Engineer: The target is a threonyl-tRNA synthetase editing domain-containing protein from Actinoallomurus.

Target sequence: MKILCLECRATEYVLEYPTQSSVELENTALPSLNWDHCLLLLVTIEPGDSKKVRHAAKAVRRVFRKTNAKSIVINGFAHLSHTLASIEESHQAIAALRDRLMESIPCQVEMTPFGWQKSFKLDVMGNSGSQRFIHV

Starting minibinder: GKIQVLNSPKLRGIEIKYRGNVEDFVEVLSEIFKDNGVMTDKEAEEVLKLAKEGDMDKVAELLEEYFKKLSDSDRYN

The two are predicted to dock like this:
Amino acid sequence: MKILCLECRATEYVLEYPTQSSVELENTALPSLNWDHCLLLLVTIEPGDSKKVRHAAKAVRRVFRKTNAKSIVINGFAHLSHTLASIEESHQAIAALRDRLMESIPCQVEMTPFGWQKSFKLDVMGNSGSQRFIHV
Amino acid sequence: GKIQVLNSPKLRGIEIKYRGNVEDFVEVLSEIFKDNGVMTDKEAEEVLKLAKEGDMDKVAELLEEYFKKLSDSDRYN
């Protein structure tokens, strides 16, 4: 599992369109969202990563403790590996990571709509360690 | 610190405003590309040198080329 961690002063996205990999949106889902001072996780799932969720969550917790982030936002991002899991395994593993982080970290944890094309505006913090890579 | 925008269509419409050192962004992306075996240590040094020189158009171009070596589809974003 490969995760790019970005400590952001501001994170905003707009949903553009659903891809063939998109999940059905919840009735309360918004076409755009923003967060103040979050840890954004851009997550790529490799084959077999469903077995690594617990290890990945521990690594994320270590990164989170080194930040001043108020919340965690998880976004599927199929651009951190040349070896991709199936769409189904990827969605399930990212959702399992969210659930594990919600159990282990005392902050709001949210997952963006999986498989939707988004446009992002990121205001990344300028401090040392605001950007980290996790490979489990 | 500095606010820099790395706006590339090849980065899936992601607009990034940096309040600090873009060199940290280059270093973390180079770590990812080396981890995947698509970038050498020498190539990473070259991209970092361009970032230190402030040639952000060339940096964005090179980073997009390495992203293309990793991904051939928009399977999820």

Analyst: All structures and effects on binding here are computed predictions, not laboratory measurements.

Engineer: The first variant is Y18H+E31L+F67L+R75K. On the target, Y18 touches V124 and Q131, E31 touches F133, F67 meets H79, and R75 lies against L84 while hydrogen bonding to S21 and A85.

Analyst: It is predicted to be strongly deleterious. The pose shifts, L31 and L67 make no lasting contact, and K75 touches target L84 and I87 without arginine's hydrogen bonds. The combined losses probably matter, but no single substitution can be blamed.

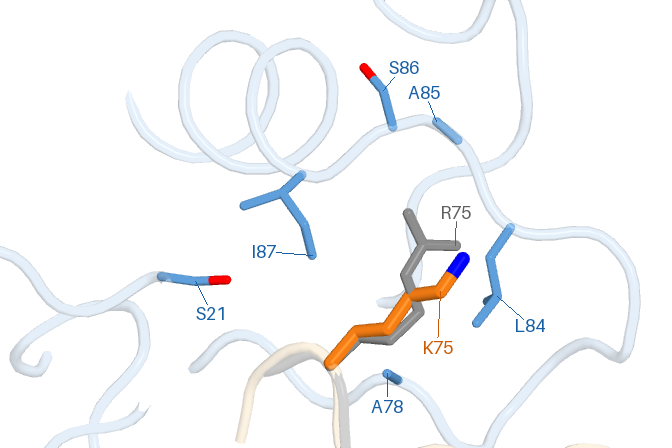
R75K near target S21, L84, A85 and I87, with the old side chain gray, the new one orange and target residues blue. Throughout, dashed lines are the polar contacts of just the one model drawn; the description keeps to bonds found in a majority of the models.

Engineer: What about E15R+K17A+R19H+I32F? The first three sit on the binder's second strand, pairing with the target backbone from F120 to V124. R19 also forms a salt bridge with target D123, and I32, in the first helix, touches target L4, L80 and F133.

Analyst: This is less likely to bind, by the model. H19 hydrogen bonds to target R9 and D123 but loses its backbone bond to V124, and F32 misses L4. Shorter strand pairing and altered helix packing may both contribute.

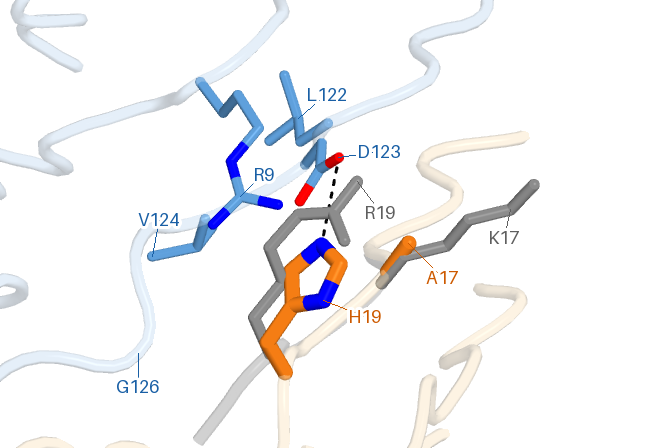
R19H and K17A beside target R9, L122, D123 and V124.

Engineer: Next is R12N+R19E+V28T. The backbone of loop residue R12 bonds to target Q117, R19 lies near target R9 as well as D123, and V28 touches target L4 and Q131 through F133.

Analyst: The combination is predicted to be beneficial and becomes the running best. N12 meets target H79, and T28 keeps R132. The strand changes register, with K17 now pairing with target F120 and E19 with L122 and V124. That arrangement, or relief of repulsion from R9, may outweigh placing E19 near the negative D123.

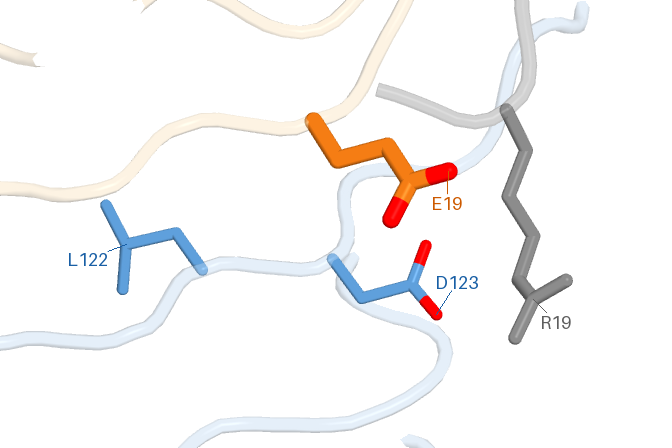
R19E beside target L122 and D123, with the old binder laid onto the new pose.

Engineer: On that design, how does I14K+Y18F+D74E fare? I14 nestles against target F77, H79 and F120, Y18 hydrogen bonds to target Q131, and D74 only grazes the target.

Analyst: By the model, it is much less likely to bind. K14 retains only F77, and F18 lacks the hydroxyl that bonded to Q131. A charge probably suits the aromatic patch poorly, though that change is not isolated.

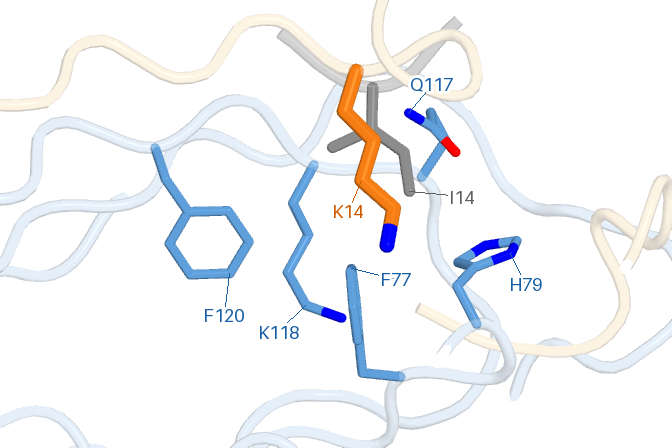
I14K among target F77, H79 and F120.

Engineer: And I14N+T28Y+L70T? I14 occupies that same patch, T28 touches target R132, and loop residue L70 rests on target L80.

Analyst: The prediction is strongly deleterious, with a shifted pose. N14 bonds to the target's F120 backbone, Y28 to its F133 backbone, and T70 to H79. These hydrogen bonds apparently do not make up for lost hydrophobic packing.

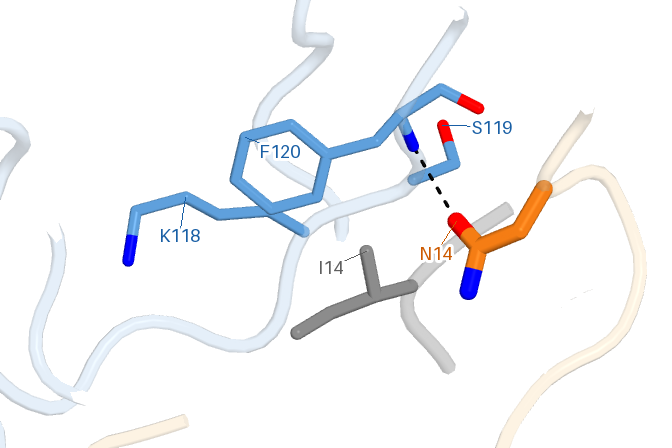
I14N near target S119 and F120, with the old binder laid onto the new pose.

Engineer: Consider I16M+G20A+I32M+S73A. I16 lies against target F120 and L122, and I32 against target L4, L80 and F133. G20 and S73 make only glancing contacts.

Analyst: Binding becomes far less likely, by the model. M16 merely brushes L122, M32 misses L4, and binder Y18 loses its bond to target Q131. Flexible methionines may fill these sites less snugly than branched side chains.

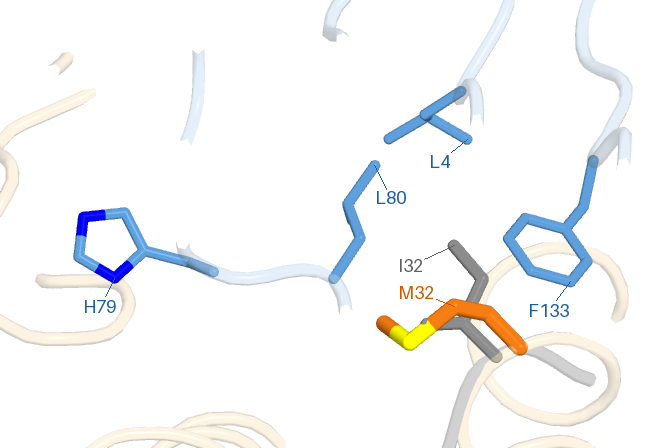
I32M near target L4, L80 and F133.

Engineer: What happens with I32T+F67A+Y76I? I32 has those same partners, and F67 touches target H79. Y76, in the tail, hydrogen bonds to the target backbone at I45 and A78 and contacts G76, F77, S90 and F114.

Analyst: That is predicted to be severely deleterious. The model cannot place the binder reliably, so there are no new contacts to interpret. Shrinking three side chains plausibly removes too much packing.

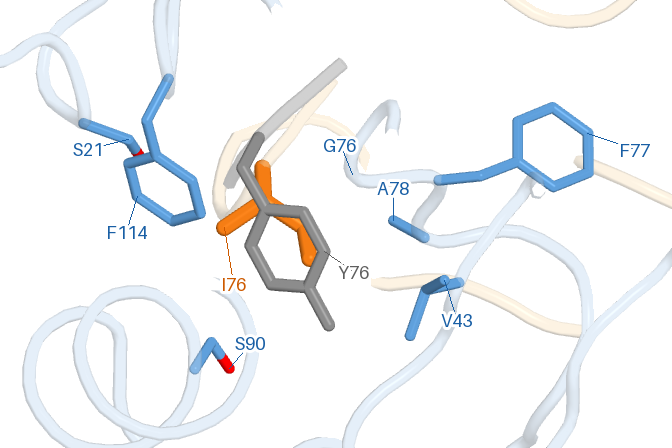
Y76I with target G76, F77, A78, S90 and F114.

Engineer: Now I14F+E15S+F25L+D35K. I14 sits in the aromatic patch, E15 pairs with target F120, and F25 touches target Q131. D35 forms a salt bridge with target K2 and a hydrogen bond with H135.

Analyst: The model makes it much less likely to bind. F14 still reaches F77 and F120, and S15 still pairs, but L25 scarcely meets Q131 and K35 has no stable partner. Reversing the charge beside K2 is one plausible cause.

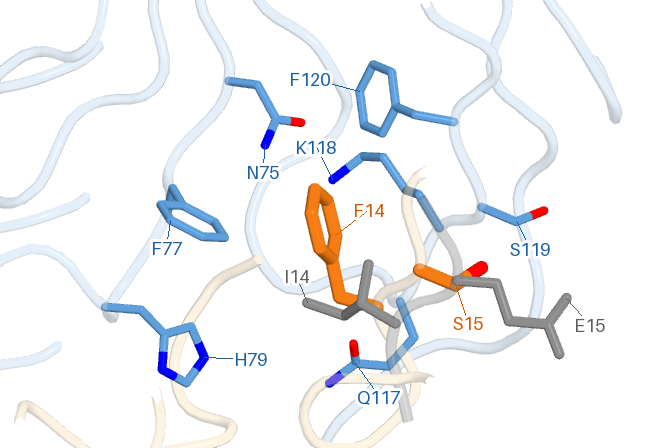
I14F and E15S near target F77, K118, S119 and F120.

Engineer: What about E15T alone, at the strand position that pairs with target F120?

Analyst: It is predicted to be beneficial, so the running best now includes it. The backbone pairing stays, and binder I14 gains target Q117 while N12 and G13 lose contacts. Those changes explain little. Threonine's preference for strands may stabilize the paired conformation.

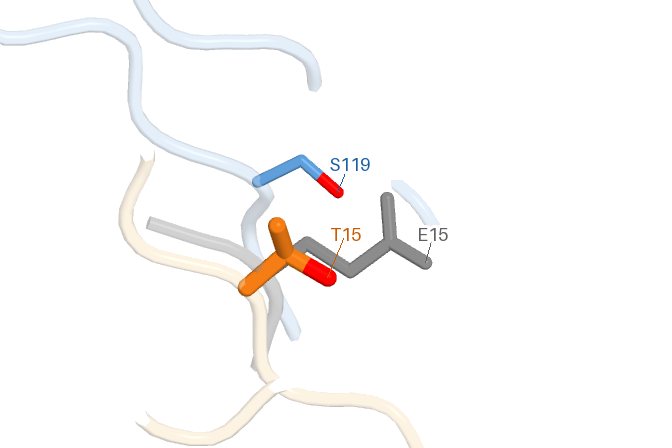
E15T beside target S119.

Engineer: Further along that strand comes E19P. The E19 backbone bonds to target L122 and V124.

Analyst: A strongly deleterious effect is predicted. P19 makes a backbone bond to target Q131, but both original bonds disappear, as does the pairing of K17 with target F120. Proline has no backbone NH to donate, which likely disrupts the shared sheet.

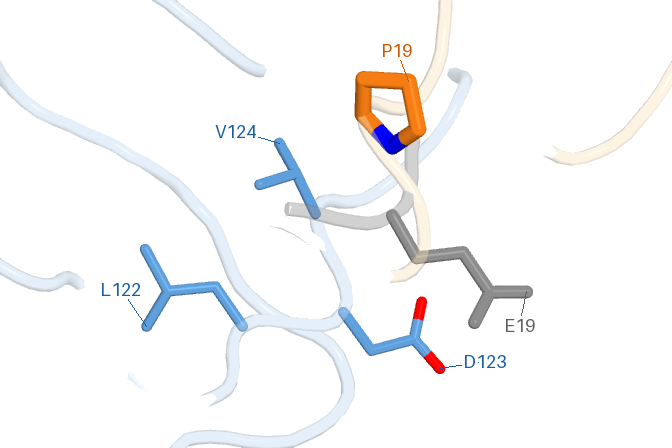
E19P beside target L122, D123 and V124.

Engineer: Then I14V+I32L+S73D+D74P? I14 now touches target Q117, I32 contacts target L4, L80 and F133, and tail residues S73 and D74 only skim the target.

Analyst: This one is more likely to bind, by the model, and all four carry forward in the running best. V14 settles against target F77 and F120, L32 keeps L80 and F133, and D73 reaches L84. Binder T28 also gains a bond to the target's Q131 backbone. Better packing and a tail stiffened by proline could both help, but their shares are unknown.

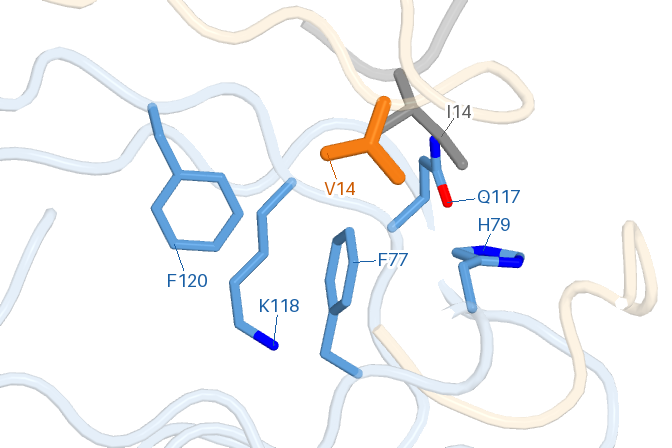
I14V among target F77, Q117 and F120.

Engineer: How about F67H? F67, in the third helix, has only faint contact with target F77, H79 and L80.

Analyst: It is predicted to be deleterious. H67 brushes only H79, and binder T28 loses its bond to target Q131. The more polar ring may give poorer support to the nearby hydrophobic packing.

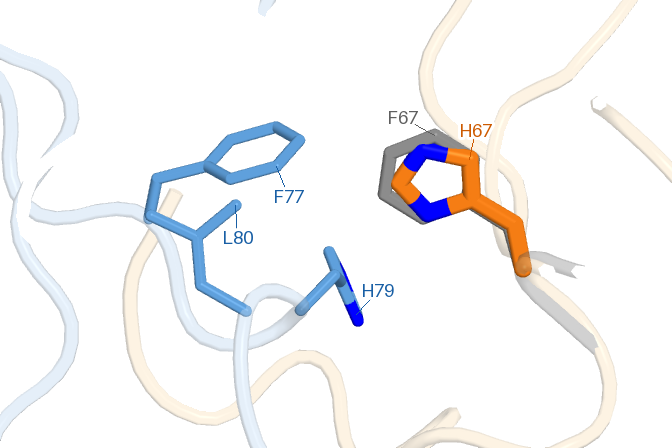
F67H near target F77, H79 and L80.

Engineer: Take E19L+N21Q+F67P+Y76F. E19 pairs with the target strand, the N21 backbone bonds to target Q131, F67 makes those faint contacts, and Y76 bonds to the target's I45 backbone.

Analyst: By the model, binding is far less likely, and no dependable complex emerges. Proline could distort the third helix, and phenylalanine lacks tyrosine's hydroxyl, but neither explanation is tested separately.

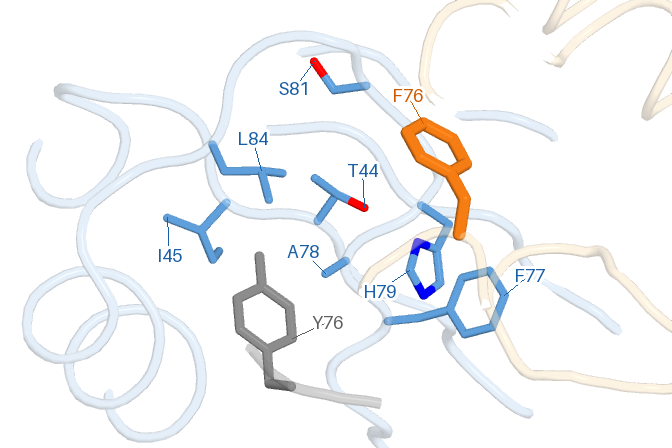
Y76F near target I45, F77 and A78, with the variant laid onto the earlier design's pose.

Engineer: What does L70I do? L70 lies against target H79, L80 and S81.

Analyst: The substitution is predicted to be strongly deleterious. I70 keeps only S81, and binder V14 and T28 lose contacts too. Isoleucine is equally hydrophobic but branches nearer the backbone, so leucine's shape seems to matter here.

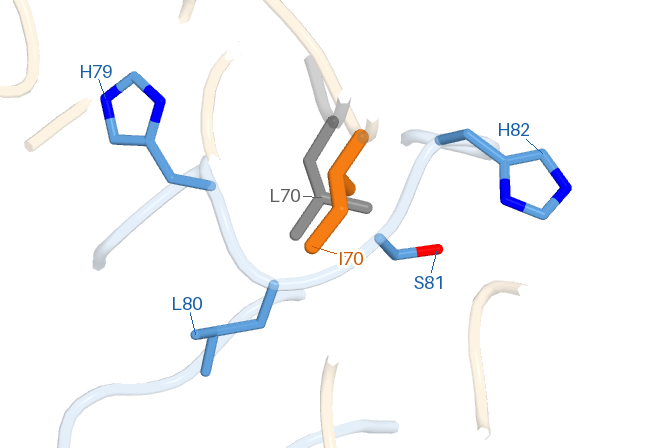
L70I beside target H79, L80 and S81.

Engineer: And E19M+E31Q+F67V+D73S? E19 pairs with target L122 and V124, E31 and F67 make marginal contacts, and D73 touches target L84.

Analyst: It is much less likely to bind, by the model, which finds no trustworthy binding geometry. The contacts therefore cannot identify a cause.

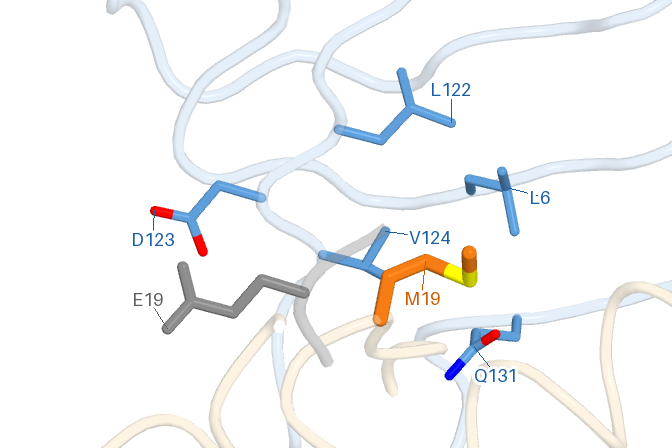
E19M near target L122, D123 and V124, with the variant laid onto the earlier design's pose.

Engineer: In the first helix, L29 touches target L4. What about L29M?

Analyst: The predicted effect is deleterious. M29 still meets L4, but binder L70 loses target S81, and S71 loses its bonds to target H79 and S81. The effect seems indirect, and the local contact does not explain it.

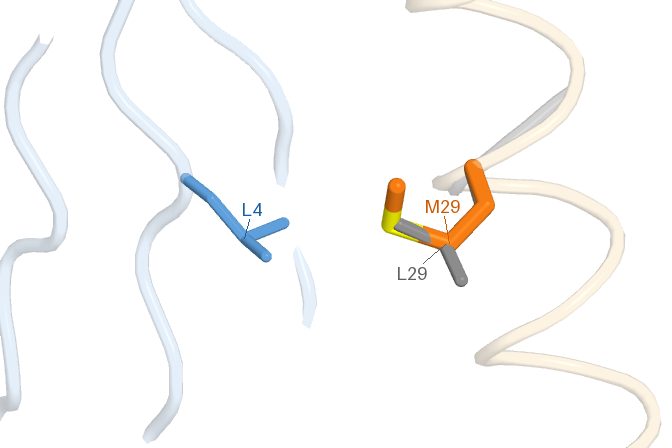
L29M beside target L4.

Engineer: Next, N12K+T28V+L32I+D73S. N12 touches target H79, T28 bonds to the target's Q131 backbone, L32 meets target L80 and F133, and D73 meets target L84.

Analyst: Together they are predicted to be strongly deleterious. V28 and I32 both reach target L4, but valine cannot make threonine's side-chain hydrogen bond. K12 and S73 make little contact, and binder S71 loses its backbone bonds. The added packing apparently fails to compensate.

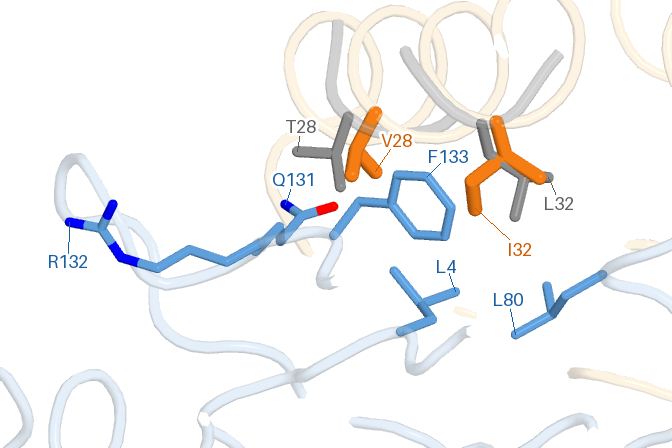
T28V and L32I near target L4, L80, Q131, R132 and F133.

Engineer: What of E31K? This helix residue only grazes target F133.

Analyst: The model rates it far less likely to bind. K31 has no persistent contact, and binder T28 loses its bond to target Q131. Such small changes do not explain the size of the effect, though positive charge may be unwelcome near the target's basic residues.

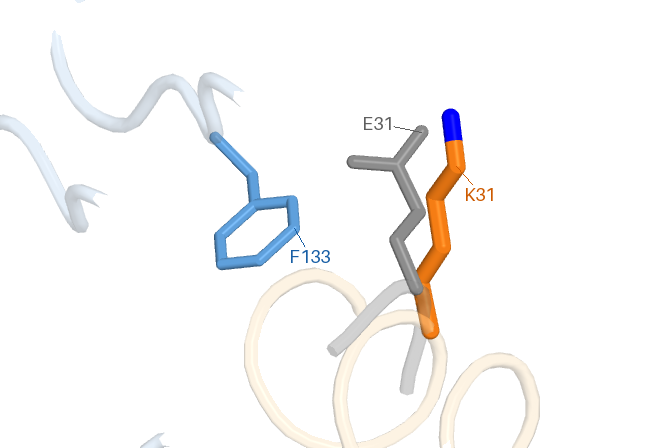
E31K near target F133.

Engineer: How does E19Q+L70I+S71V+N77G fare? E19 pairs with the target strand, and L70 and S71 hold the target loop around H79 and S81. N77 hydrogen bonds to target A78, H79, Q117 and K118.

Analyst: It is predicted to be highly deleterious. Q19 preserves the pairing, but I70 loses H79 and L80, V71 lacks serine's backbone bonds, and G77 makes only faint contacts. L70I is already unfavorable alone, so the cost of the others is uncertain.

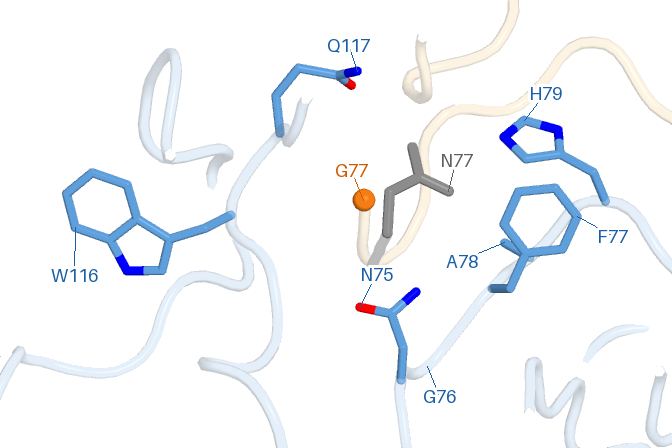
N77G near target A78, H79 and Q117.

Engineer: Which design is best overall?

Analyst: The one carrying R12N+I14V+E15T+R19E+V28T+I32L+S73D+D74P. By the model, it is far more likely to bind than the start, and its predicted interface is confident.

Final sequence: GKIQVLNSPKLNGVTIKYEGNVEDFVETLSELFKDNGVMTDKEAEEVLKLAKEGDMDKVAELLEEYFKKLSDDPRYN

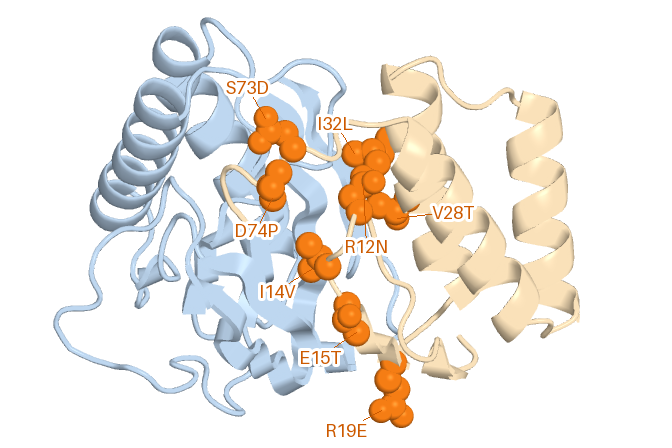
The whole final complex, with the target pale blue, the binder pale orange and side chains that differ from the start as orange spheres.

Engineer: So what does this target want from a binder?

Analyst: The predictions favor a strand that pairs with target F120 through V124, with threonine at binder position 15 and no proline at 19. Branched hydrophobic residues at 14 and 16 cover target F77, F120 and L122, while Y18 bonds to Q131.

On the first helix, they favor leucines at 29 and 32 against target L4, L80 and F133, threonine at 28 for the target's Q131 backbone, and aspartate at 35 facing target K2 and H135. Around the target's 77–84 loop, they favor F67, L70, S71, Y76 and N77 on the binder, combining packing with hydrogen bonds.

Single substitutions argue against proline at 19, methionine at 29, lysine at 31, histidine at 67 and isoleucine at 70. Polar residues at 14 and losing Y76 or N77 also look unfavorable, but that evidence, like the support for several preferences above, comes from combined changes.